The target was a GyrI-like domain-containing protein from an unclassified Oceanotoga.

Target sequence: MNMSPKFVRLESFNVLGFRYFGKNENNEISDLWTKFHLEIKKYKEFINKDKIGLCSKANINGDFEYICGIILNEEEKIDLKNMVSKKVISNDYIVFKHVGKVEKLDKTYEEIKKWFINSKVNFDDDYDFEYYGKGYKNDEDDSVIYIYYPIKNEDVLD

Starting nanobody, numbered sequentially along the chain: QVQLVQSGGGLVQAGGSLRLSCAASVRSLSGVSLGWYRQAPGKQRELVADITSDGSTDYADSGKGRFTISRDNAKNTVYLQMNRLKPEDTAVYYCHAWGRYRNRINAWGQGTQVTVSS

Predicted starting complex, target first:
């Protein structure tokens, strides 16, 4: 299996959305997205914004933070009731492409692990995120999700 | 806390066998890949064997043909059977669990010393 990830630098941005903290043992993240989609549809100015699933490193108890939301630039100062806003700092990333249904994400993540092992690139395990852009088609075989891992410059491959 | 608890290991004569076990304190290993790594003093941690959530395996050349990784998802446990052990297999062995979708985990076991005497 041969992946061809890309190196990308992003300026800082904000994520506005719903927060979950826990282990996701009962599909809580899936439920969070459902709740978020129902809420965000109330706001015409936001319905077409790209979506993000921002995931923190699990703590010692195995609990992690997950935020599903929309991406705002630094100038967009928006406060919606019952939503949180989290800043993601400027950073360098390695970006992987997932093609297919969301239920196949586990296989893509296993391939990403193999890529890291073989390349010896070290990522920063502090967070990662899924980016749902224009190519995302819900549950279709040609749907596209991009997966971002922050990295250190010395780990960049030619 | 998510814990990977290792057992097995110890001192064995060259040519002998050991079976390492690693049990995860999780509800399910669905979507989780598991692996064994080792680290000798003064060396980098290296992959020994990996097994995906659907059971596909991959082995480092150093143990290929001698080592077998397996998983028992009902017991949330991964195993490493090591046969025909050599002194150069002496290291601390670590299990690792990786999942990013159904189960979010990136955890290491505590380490198990394997010492192979000549």
């Amino acid at each position: 299996m041969n992946m061809s990830p890309k190196f990308v630098r992003l300026e800082s941005f904000n994520v506005l959305g719903f927060r979950y903290f826990g282990k996701n043992e009962n599909n809580e993240i899936s439920d969070l997205w459902t709740k978020f989609h129902l809420e965000i549809k109330k706001y015409k100015e936001f319905i077409n914004k790209d979506k993000i699933g921002l995931c923190s490193k699990a703590n010692i108890n195995g609990d992690f933070e997950y935020i599903c939301g929309i991406i705002l630039n630094e100038e967009e100062k928006i406060d919606l009731k019952n939503m949180v806003s989290k800043k993601v700092i400027s950073n360098d990333y390695i970006v992987f492409k997932h093609v297919g249904k969301v239920e196949k994400l586990d296989k893509t993540y296993e391939e990403i692990k193999k890529w890291f092992i073989n390349s010896k690139v070290n990522f920063d395990d502090d967070y990662d995120f899924e980016y749902y852009g224009k190519g995302y088609k819900n549950d279709e075989d040609d749907s596209v999700i991009y997966i971002y891992y922050p990295i250190k410059n010395e780990d960049v491959l030619d | 806390q998510v814990q990977l608890v290792q057992s097995g290991g110890g001192l064995v004569q060259a040519g002998g066998s050991l079976r390492l076990s690693c049990a995860a304190s999780v509800r399910s290993l669905s979507g989780v890949s598991l692996g064994w790594y080792r680290q000798a003093p003064g060396k980098q941690r290296e992959l020994v064997a990996d097994i995906t959530s659907d059971g596909s395996t991959d082995y480092a050349d150093s143990g290929k043909g001698r080592f077998t990784i397996s998983r028992d998802n009902a017991k949330n446990t991964v195993y490493l059977q090591m046969n025909r052990l050599k002194p150069e297999d002496t290291a601390v062995y670590y299990c690792h669990a990786w999942g990013r979708y159904r189960n979010r985990i990136n955890a290491w076991g505590q380490g198990t010393q394997v010492t192979v005497s000549s």

All structures and changes in binding were computed predictions, not laboratory measurements.

## Trial 1: R102Y

Per the model, R102Y probably impaired recognition of the target severely. In the starting design, Arg102 of the binder's CDR3 loop made a backbone hydrogen bond to target Asp106. The tyrosine variant could not be placed reliably. A backbone bond does not itself require arginine, so that contact left the loss unexplained.

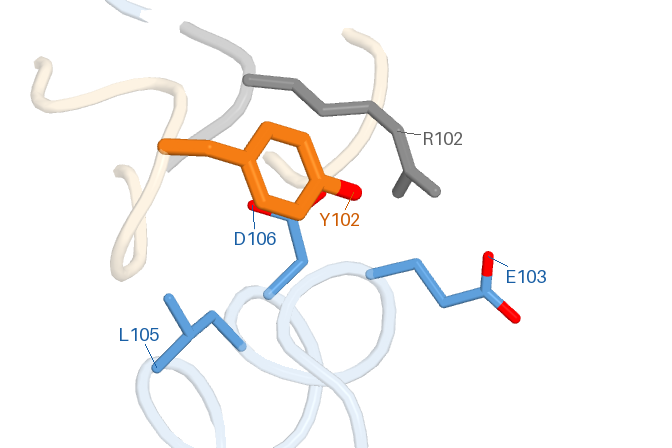
R102Y overlaid on the earlier pose, with the old side chain gray, the new one orange, and target Glu103, Leu105 and Asp106 blue. Only one of the repeated predictions is pictured each time, with dashes for its possible hydrogen bonds; the text follows the consensus of the predictions, so the two can differ.

## Trial 2: S33N

With S33N in CDR1, predicted binding deteriorated sharply versus the starting design. Binder Ser33 had rested against target Glu110 and hydrogen-bonded to target Lys113. Asparagine gave no dependable complex, possibly because the site had little room for a larger side chain.

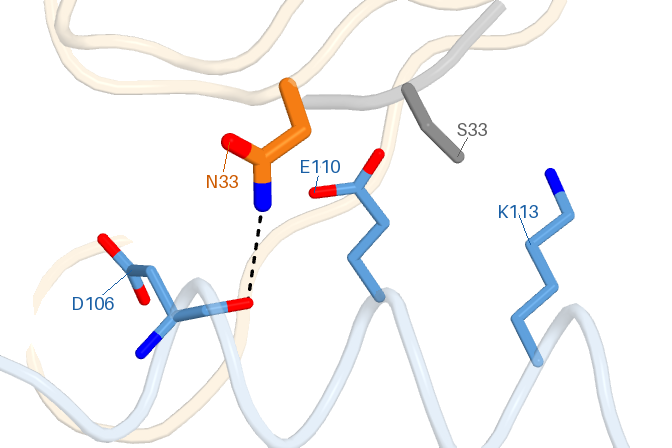
S33N beside target Asp106, Glu110 and Lys113.

## Trial 3: R104T

R104T in CDR3 was predicted to weaken binding greatly. Binder Arg104 had lain against the target's Cys55 and Phe64, hydrogen-bonded to its Ser56 backbone and formed a salt bridge with its Asp128. The variant's placement was uncertain, but a short, neutral threonine presumably could not span these partners or pair with the acid.

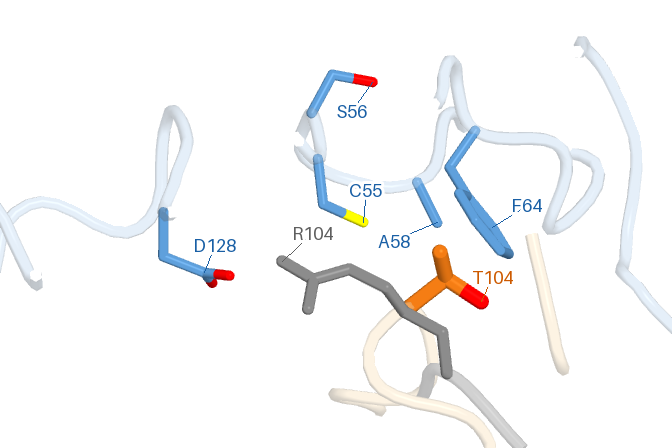
R104T overlaid on the earlier pose, with target Cys55, Ser56, Phe64 and Asp128.

## Trial 4: D50E and S53Y

Per the model, the CDR2 swaps D50E and S53Y probably enhanced recognition, and both were carried forward. Binder Glu50 kept the salt bridge to target Lys113, although it sat near the like charge of target Glu110. Binder Tyr53 traded serine's hydrogen bonds to Glu110 for packing against target Asp106, Lys107 and Glu110, plus a hydrogen bond to the Lys107 backbone.

Elsewhere, binder Ser33 switched its hydrogen bond from target Lys113 to Glu110, and binder Arg102 lost its backbone bond to target Asp106. The ring's broad contact with the target helix may have helped, but neither swap was tested alone.

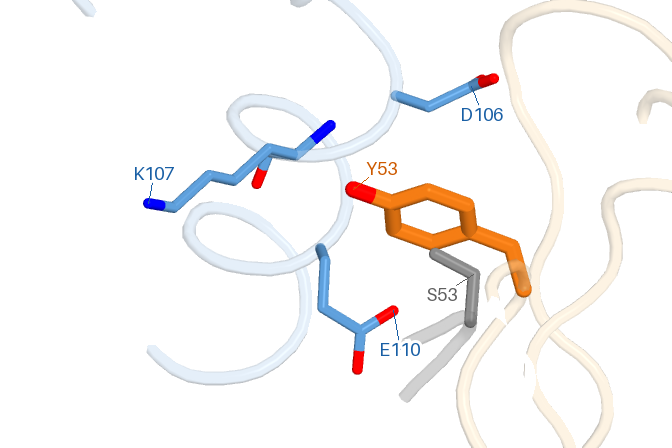
S53Y beside target Asp106, Lys107 and Glu110.

## Trial 5: Y101T and N106E

With Y101T and N106E in CDR3, modelled binding fell far below that of the best design so far. Binder Tyr101 had contacted target Leu105 and Asp106 and made a backbone hydrogen bond to target Asn24, while binder Asn106 only grazed target Phe123 and Asp125. No reliable complex emerged. Reduced packing by threonine or repulsion between the new glutamate and Asp125 could each have contributed.

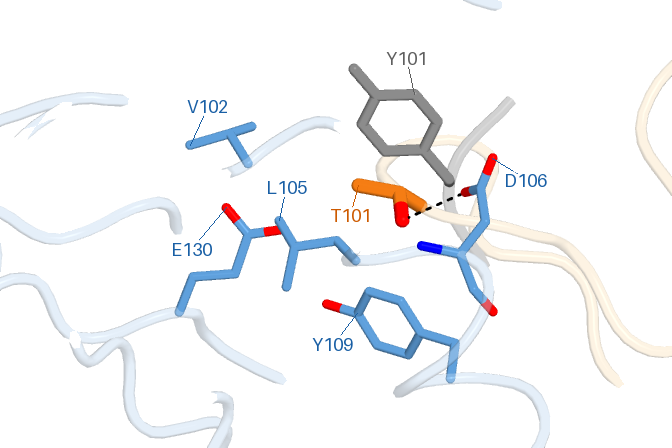
Y101T among target Val102, Leu105, Asp106 and Tyr109.

## Trial 6: Y53H

Y53H greatly weakened predicted binding. Binder Tyr53 had covered target Asp106, Lys107 and Glu110, whereas histidine made no lasting contact. Binder Arg100 gained a hydrogen bond to target Tyr109, but binder Trp98 lost its bond to that residue's backbone, and both left target Phe123. The smaller ring apparently failed to brace CDR2 against the helix, with effects reaching CDR3.

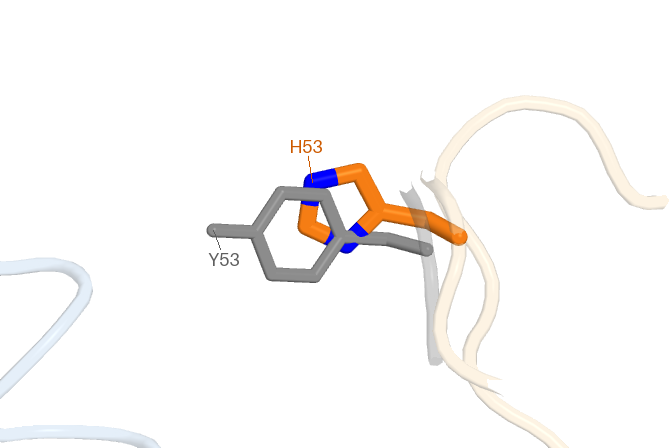
Y53H with the earlier binder overlaid on the new pose and no target residue near enough to draw.

## Trial 7: Y101I

Per the model, Y101I probably enhanced recognition, and it joined the best design so far. Binder Ile101 preserved the backbone hydrogen bond to target Asn24 and the packing against target Leu105 and Asp106, and added contact with target Tyr109. A compact, branched hydrocarbon may have fitted this largely nonpolar patch better. Binder Arg27 also gained a salt bridge to target Glu25, near the like-charged target Lys23, while binder Arg100 lost contact with target Phe123.

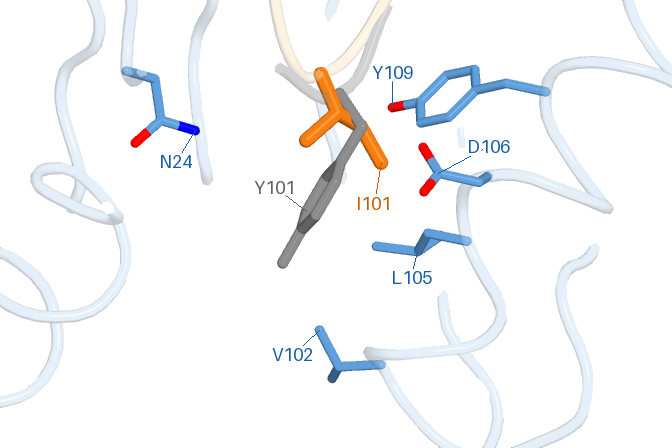
Y101I among target Asn24, Leu105, Asp106 and Tyr109.

## Trial 8: W98V

With W98V in CDR3, computed binding deteriorated steeply versus the best design so far. Binder Trp98 had nestled against target Tyr109, Lys113 and Phe123 and hydrogen-bonded to the Tyr109 backbone. The variant had no trustworthy placement. Valine lacks both the indole's broad surface and its hydrogen bond donor, which likely explained the loss.

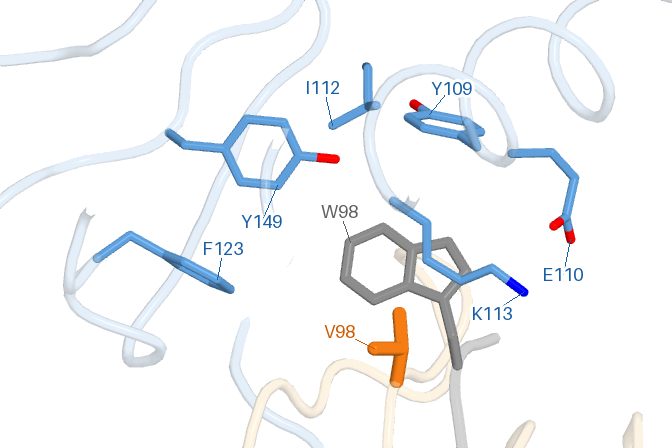
W98V among target Tyr109, Ile112, Lys113 and Phe123.

## Trial 9: R104N

R104N was predicted to weaken binding severely. Binder Asn104 retained contact with target Cys55 and Ser56 and added target Lys57 and a backbone hydrogen bond with target Ala58. However, arginine's contact with target Phe64 and salt bridge to target Asp128 disappeared, and binder Arg100 and Ile101 also lost contacts. As with threonine, reach and positive charge seemed to be missing.

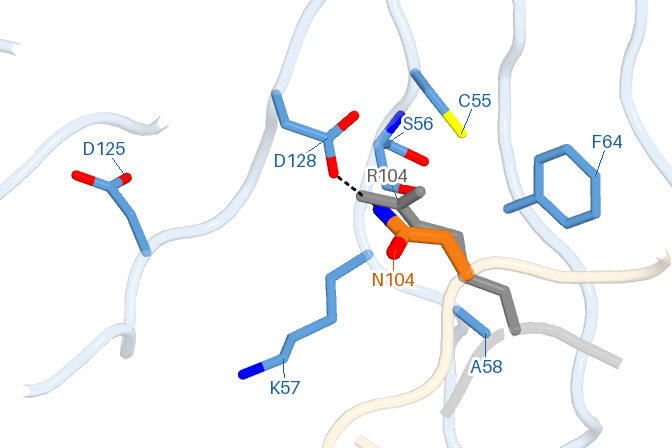
R104N among target Cys55, Ser56, Lys57, Ala58, Phe64 and Asp128.

## Trial 10: Y53M and N103F

Per the model, Y53M with N103F probably impaired recognition greatly. Binder Tyr53 had leaned on target Asp106 and Glu110, while Asn103 in CDR3 only brushed target Lys23 and Glu25. The variant could not be positioned with confidence. Either losing the flat ring at 53 or adding nonpolar bulk beside charged residues at 103 might have been responsible.

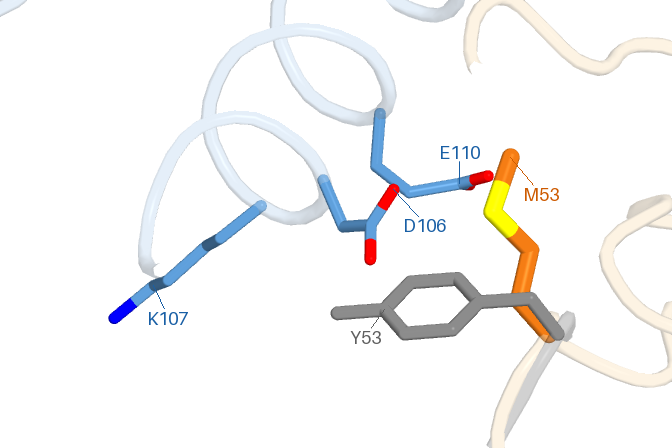
Y53M overlaid on the earlier pose, with target Asp106, Lys107 and Glu110.

## Trial 11: R100K

With R100K in CDR3, predicted binding dropped sharply versus the best design so far. Binder Arg100 had formed salt bridges with target Asp125 and Asp128. Lysine stayed against target Tyr109 but bridged only to Asp128, and binder Arg27 lost its bridge to target Glu25. Charge alone appeared insufficient, perhaps because arginine's broad guanidinium group engages several partners more readily than lysine's amine.

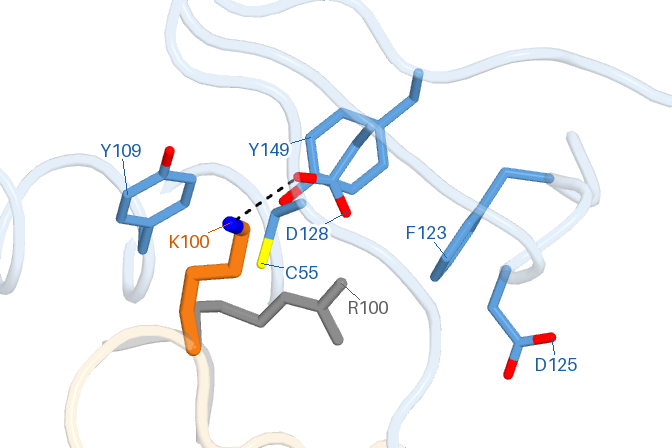
R100K among target Tyr109, Phe123, Asp125 and Asp128.

## Trial 12: R27P and I101G

R27P and I101G together greatly weakened modelled binding, and no dependable complex was found. Proline removed the CDR1 charge that had paired with target Glu25, and glycine removed the side chain lying against target Leu105, Asp106 and Tyr109. Both could also have altered loop shape, and their effects could not be separated.

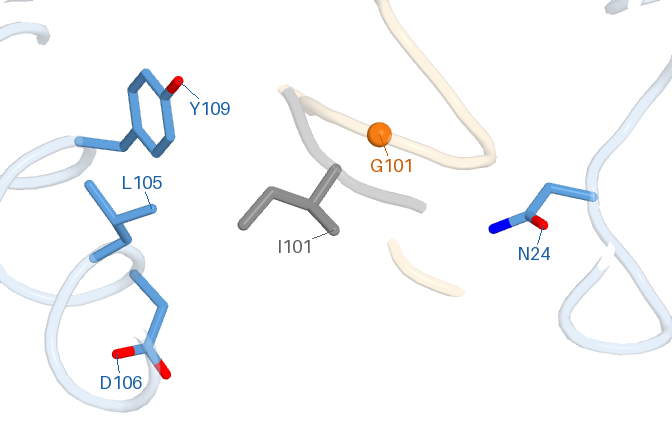
I101G among target Asn24, Leu105, Asp106 and Tyr109.

## Trial 13: N103G

Per the model, N103G probably enhanced recognition, and it was carried forward. Binder Asn103 had only skimmed target Lys23 and Glu25, and glycine made similarly faint contact with target Phe64. Elsewhere, binder Ser25 gained a hydrogen bond to the backbone of target Ile60, and binder Arg27 settled against target Lys23. Binder Arg100 reached target Cys55 but lost its bridge to target Asp125. Glycine's small size and flexibility may have let other residues seat better.

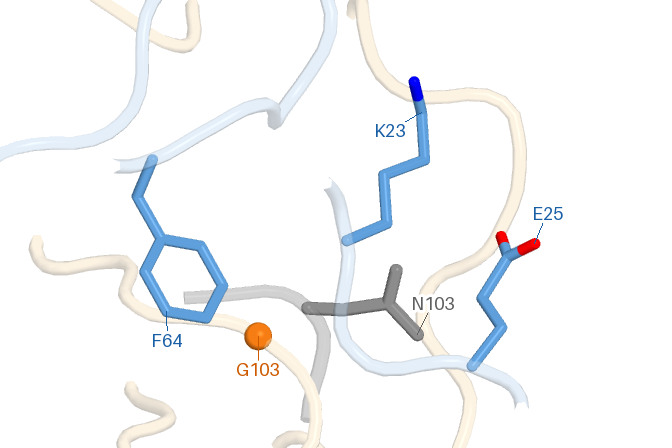
N103G near target Lys23, Glu25 and Phe64.

## Trial 14: R27Y and N106L

With R27Y and N106L, computed binding deteriorated severely versus the best design so far. Binder Arg27 had contacted target Lys23 and paired with target Glu25, while binder Asn106 lay against target Phe123. The variant's placement was unreliable. Tyrosine could not supply the salt bridge, but the leucine may also have contributed.

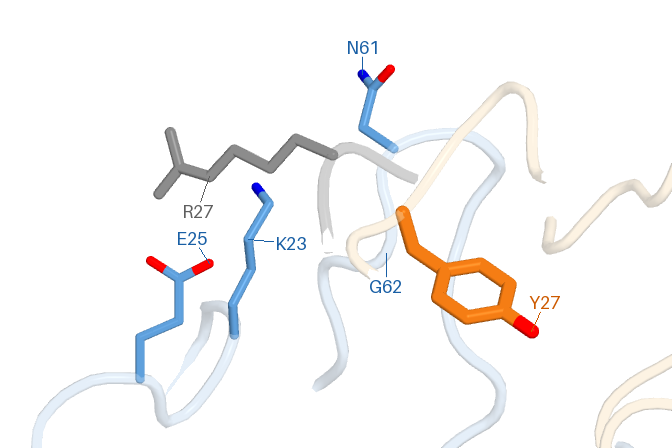
R27Y overlaid on the earlier pose, with target Lys23, Glu25, Asn61 and Gly62.

## Trial 15: Y53N

Y53N was predicted to weaken binding greatly. Binder Tyr53 had spanned target Asp106, Lys107 and Glu110, whereas asparagine scarcely reached the two acids. Binder Arg27 also lost its contacts with target Lys23 and Glu25. As with histidine, a smaller polar side chain seemed unable to replace tyrosine's packing surface.

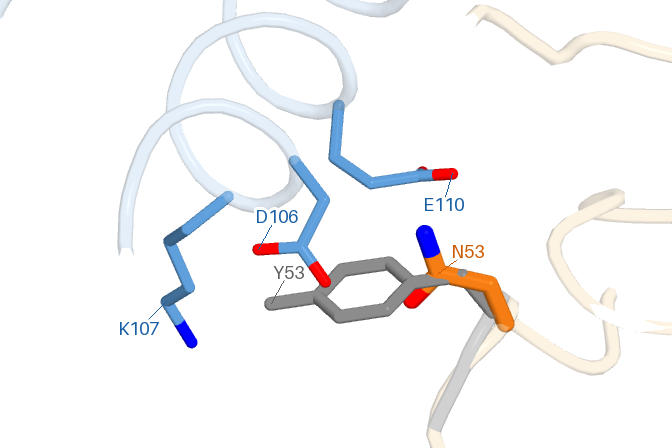
Y53N beside target Asp106, Lys107 and Glu110.

## Trial 16: R104W

Per the model, R104W probably impaired recognition severely. Binder Trp104 made backbone hydrogen bonds with target Ser56 and Ala58 and lay against target Lys57, Phe123, Asp125 and Tyr149. It gave up arginine's salt bridges to target Asp125 and Asp128 and its contacts with target Cys55 and Phe64. Binder Trp98 gained target Phe116, while binder Ile101 lost target Tyr109. Aromatic bulk apparently could not substitute for a long, positive side chain.

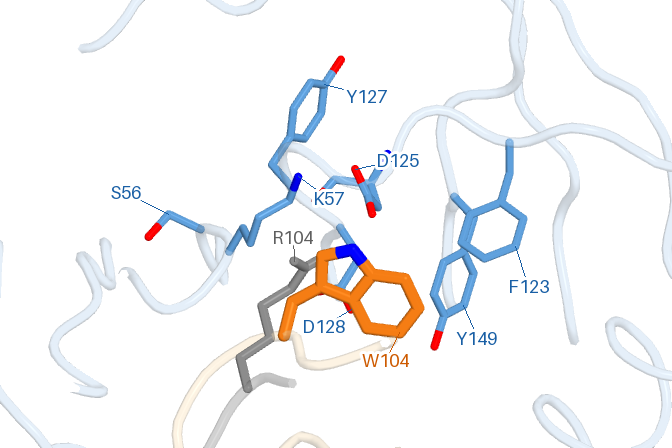
R104W among target Ser56, Lys57, Phe123, Asp125, Asp128 and Tyr149.

## Trial 17: I101Y and R102N

With I101Y and R102N, predicted binding declined versus the best design so far. Binder Tyr101 kept contact with target Asn24, Leu105 and Tyr109 and gained a hydrogen bond to target Glu130, but left target Asp106. Binder Asn102 lost arginine's salt bridge to Asp106 and only grazed target Lys23. Disengagement from Asp106 may have mattered, although neither swap could be singled out.

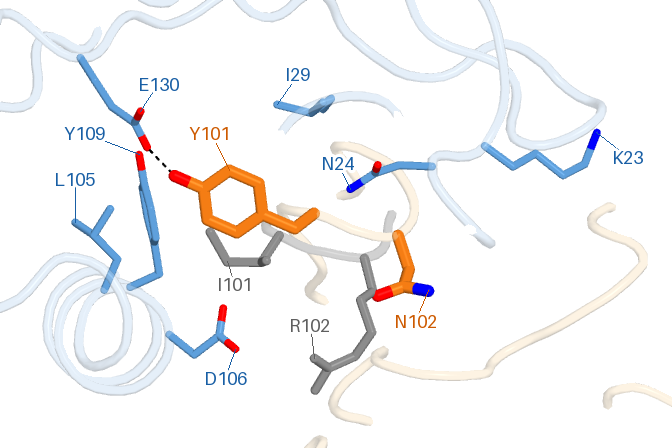
I101Y and R102N among target Lys23, Asn24, Leu105, Asp106, Tyr109 and Glu130.

## Final design and target preferences

The best design overall came from trial 13 and carried D50E, S53Y, Y101I and N103G. Its interface was modelled with confidence, and its predicted binding was far better than that of the starting design.

Final sequence: QVQLVQSGGGLVQAGGSLRLSCAASVRSLSGVSLGWYRQAPGKQRELVAEITYDGSTDYADSGKGRFTISRDNAKNTVYLQMNRLKPEDTAVYYCHAWGRIRGRINAWGQGTQVTVSS

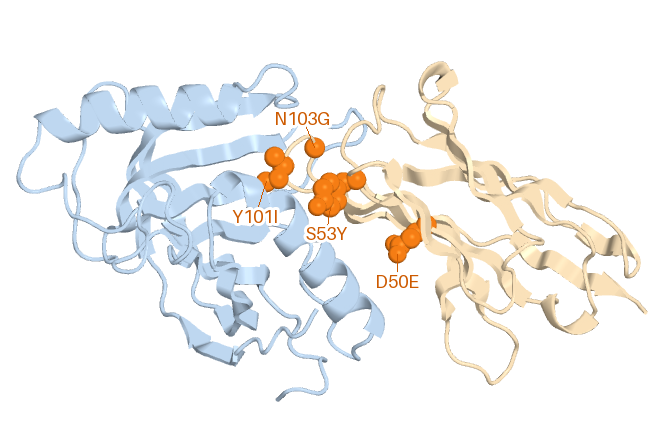
The final complex, with the target pale blue, the binder pale orange and the side chains that differ from the start as orange spheres.

The predictions favored an interface carried mainly by CDR3. Binder Arg100 and Arg104 engaged the target's acidic Asp125, Asp128 and Glu130, and binder Trp98 supplied a large ring against target Ile112, Lys113 and Phe123. Isoleucine was preferred at binder position 101, against target Leu105 and Tyr109, along with glycine at 103 and arginine at 102, beside target Asp106.

Outside CDR3, the predictions favored tyrosine at binder position 53 and a small serine at 33, both against the target helix bearing Glu110. Salt bridges from binder Glu50 to target Lys113 and from binder Arg27 to target Glu25 were also present, although their separate value was not established.

The swaps to avoid, by these predictions, were neutral residues at binder position 104, lysine at 100, tyrosine at 102, asparagine at 33, and smaller side chains at 53 or 98. Extra backbone hydrogen bonds at 104 did not compensate for losing the arginine.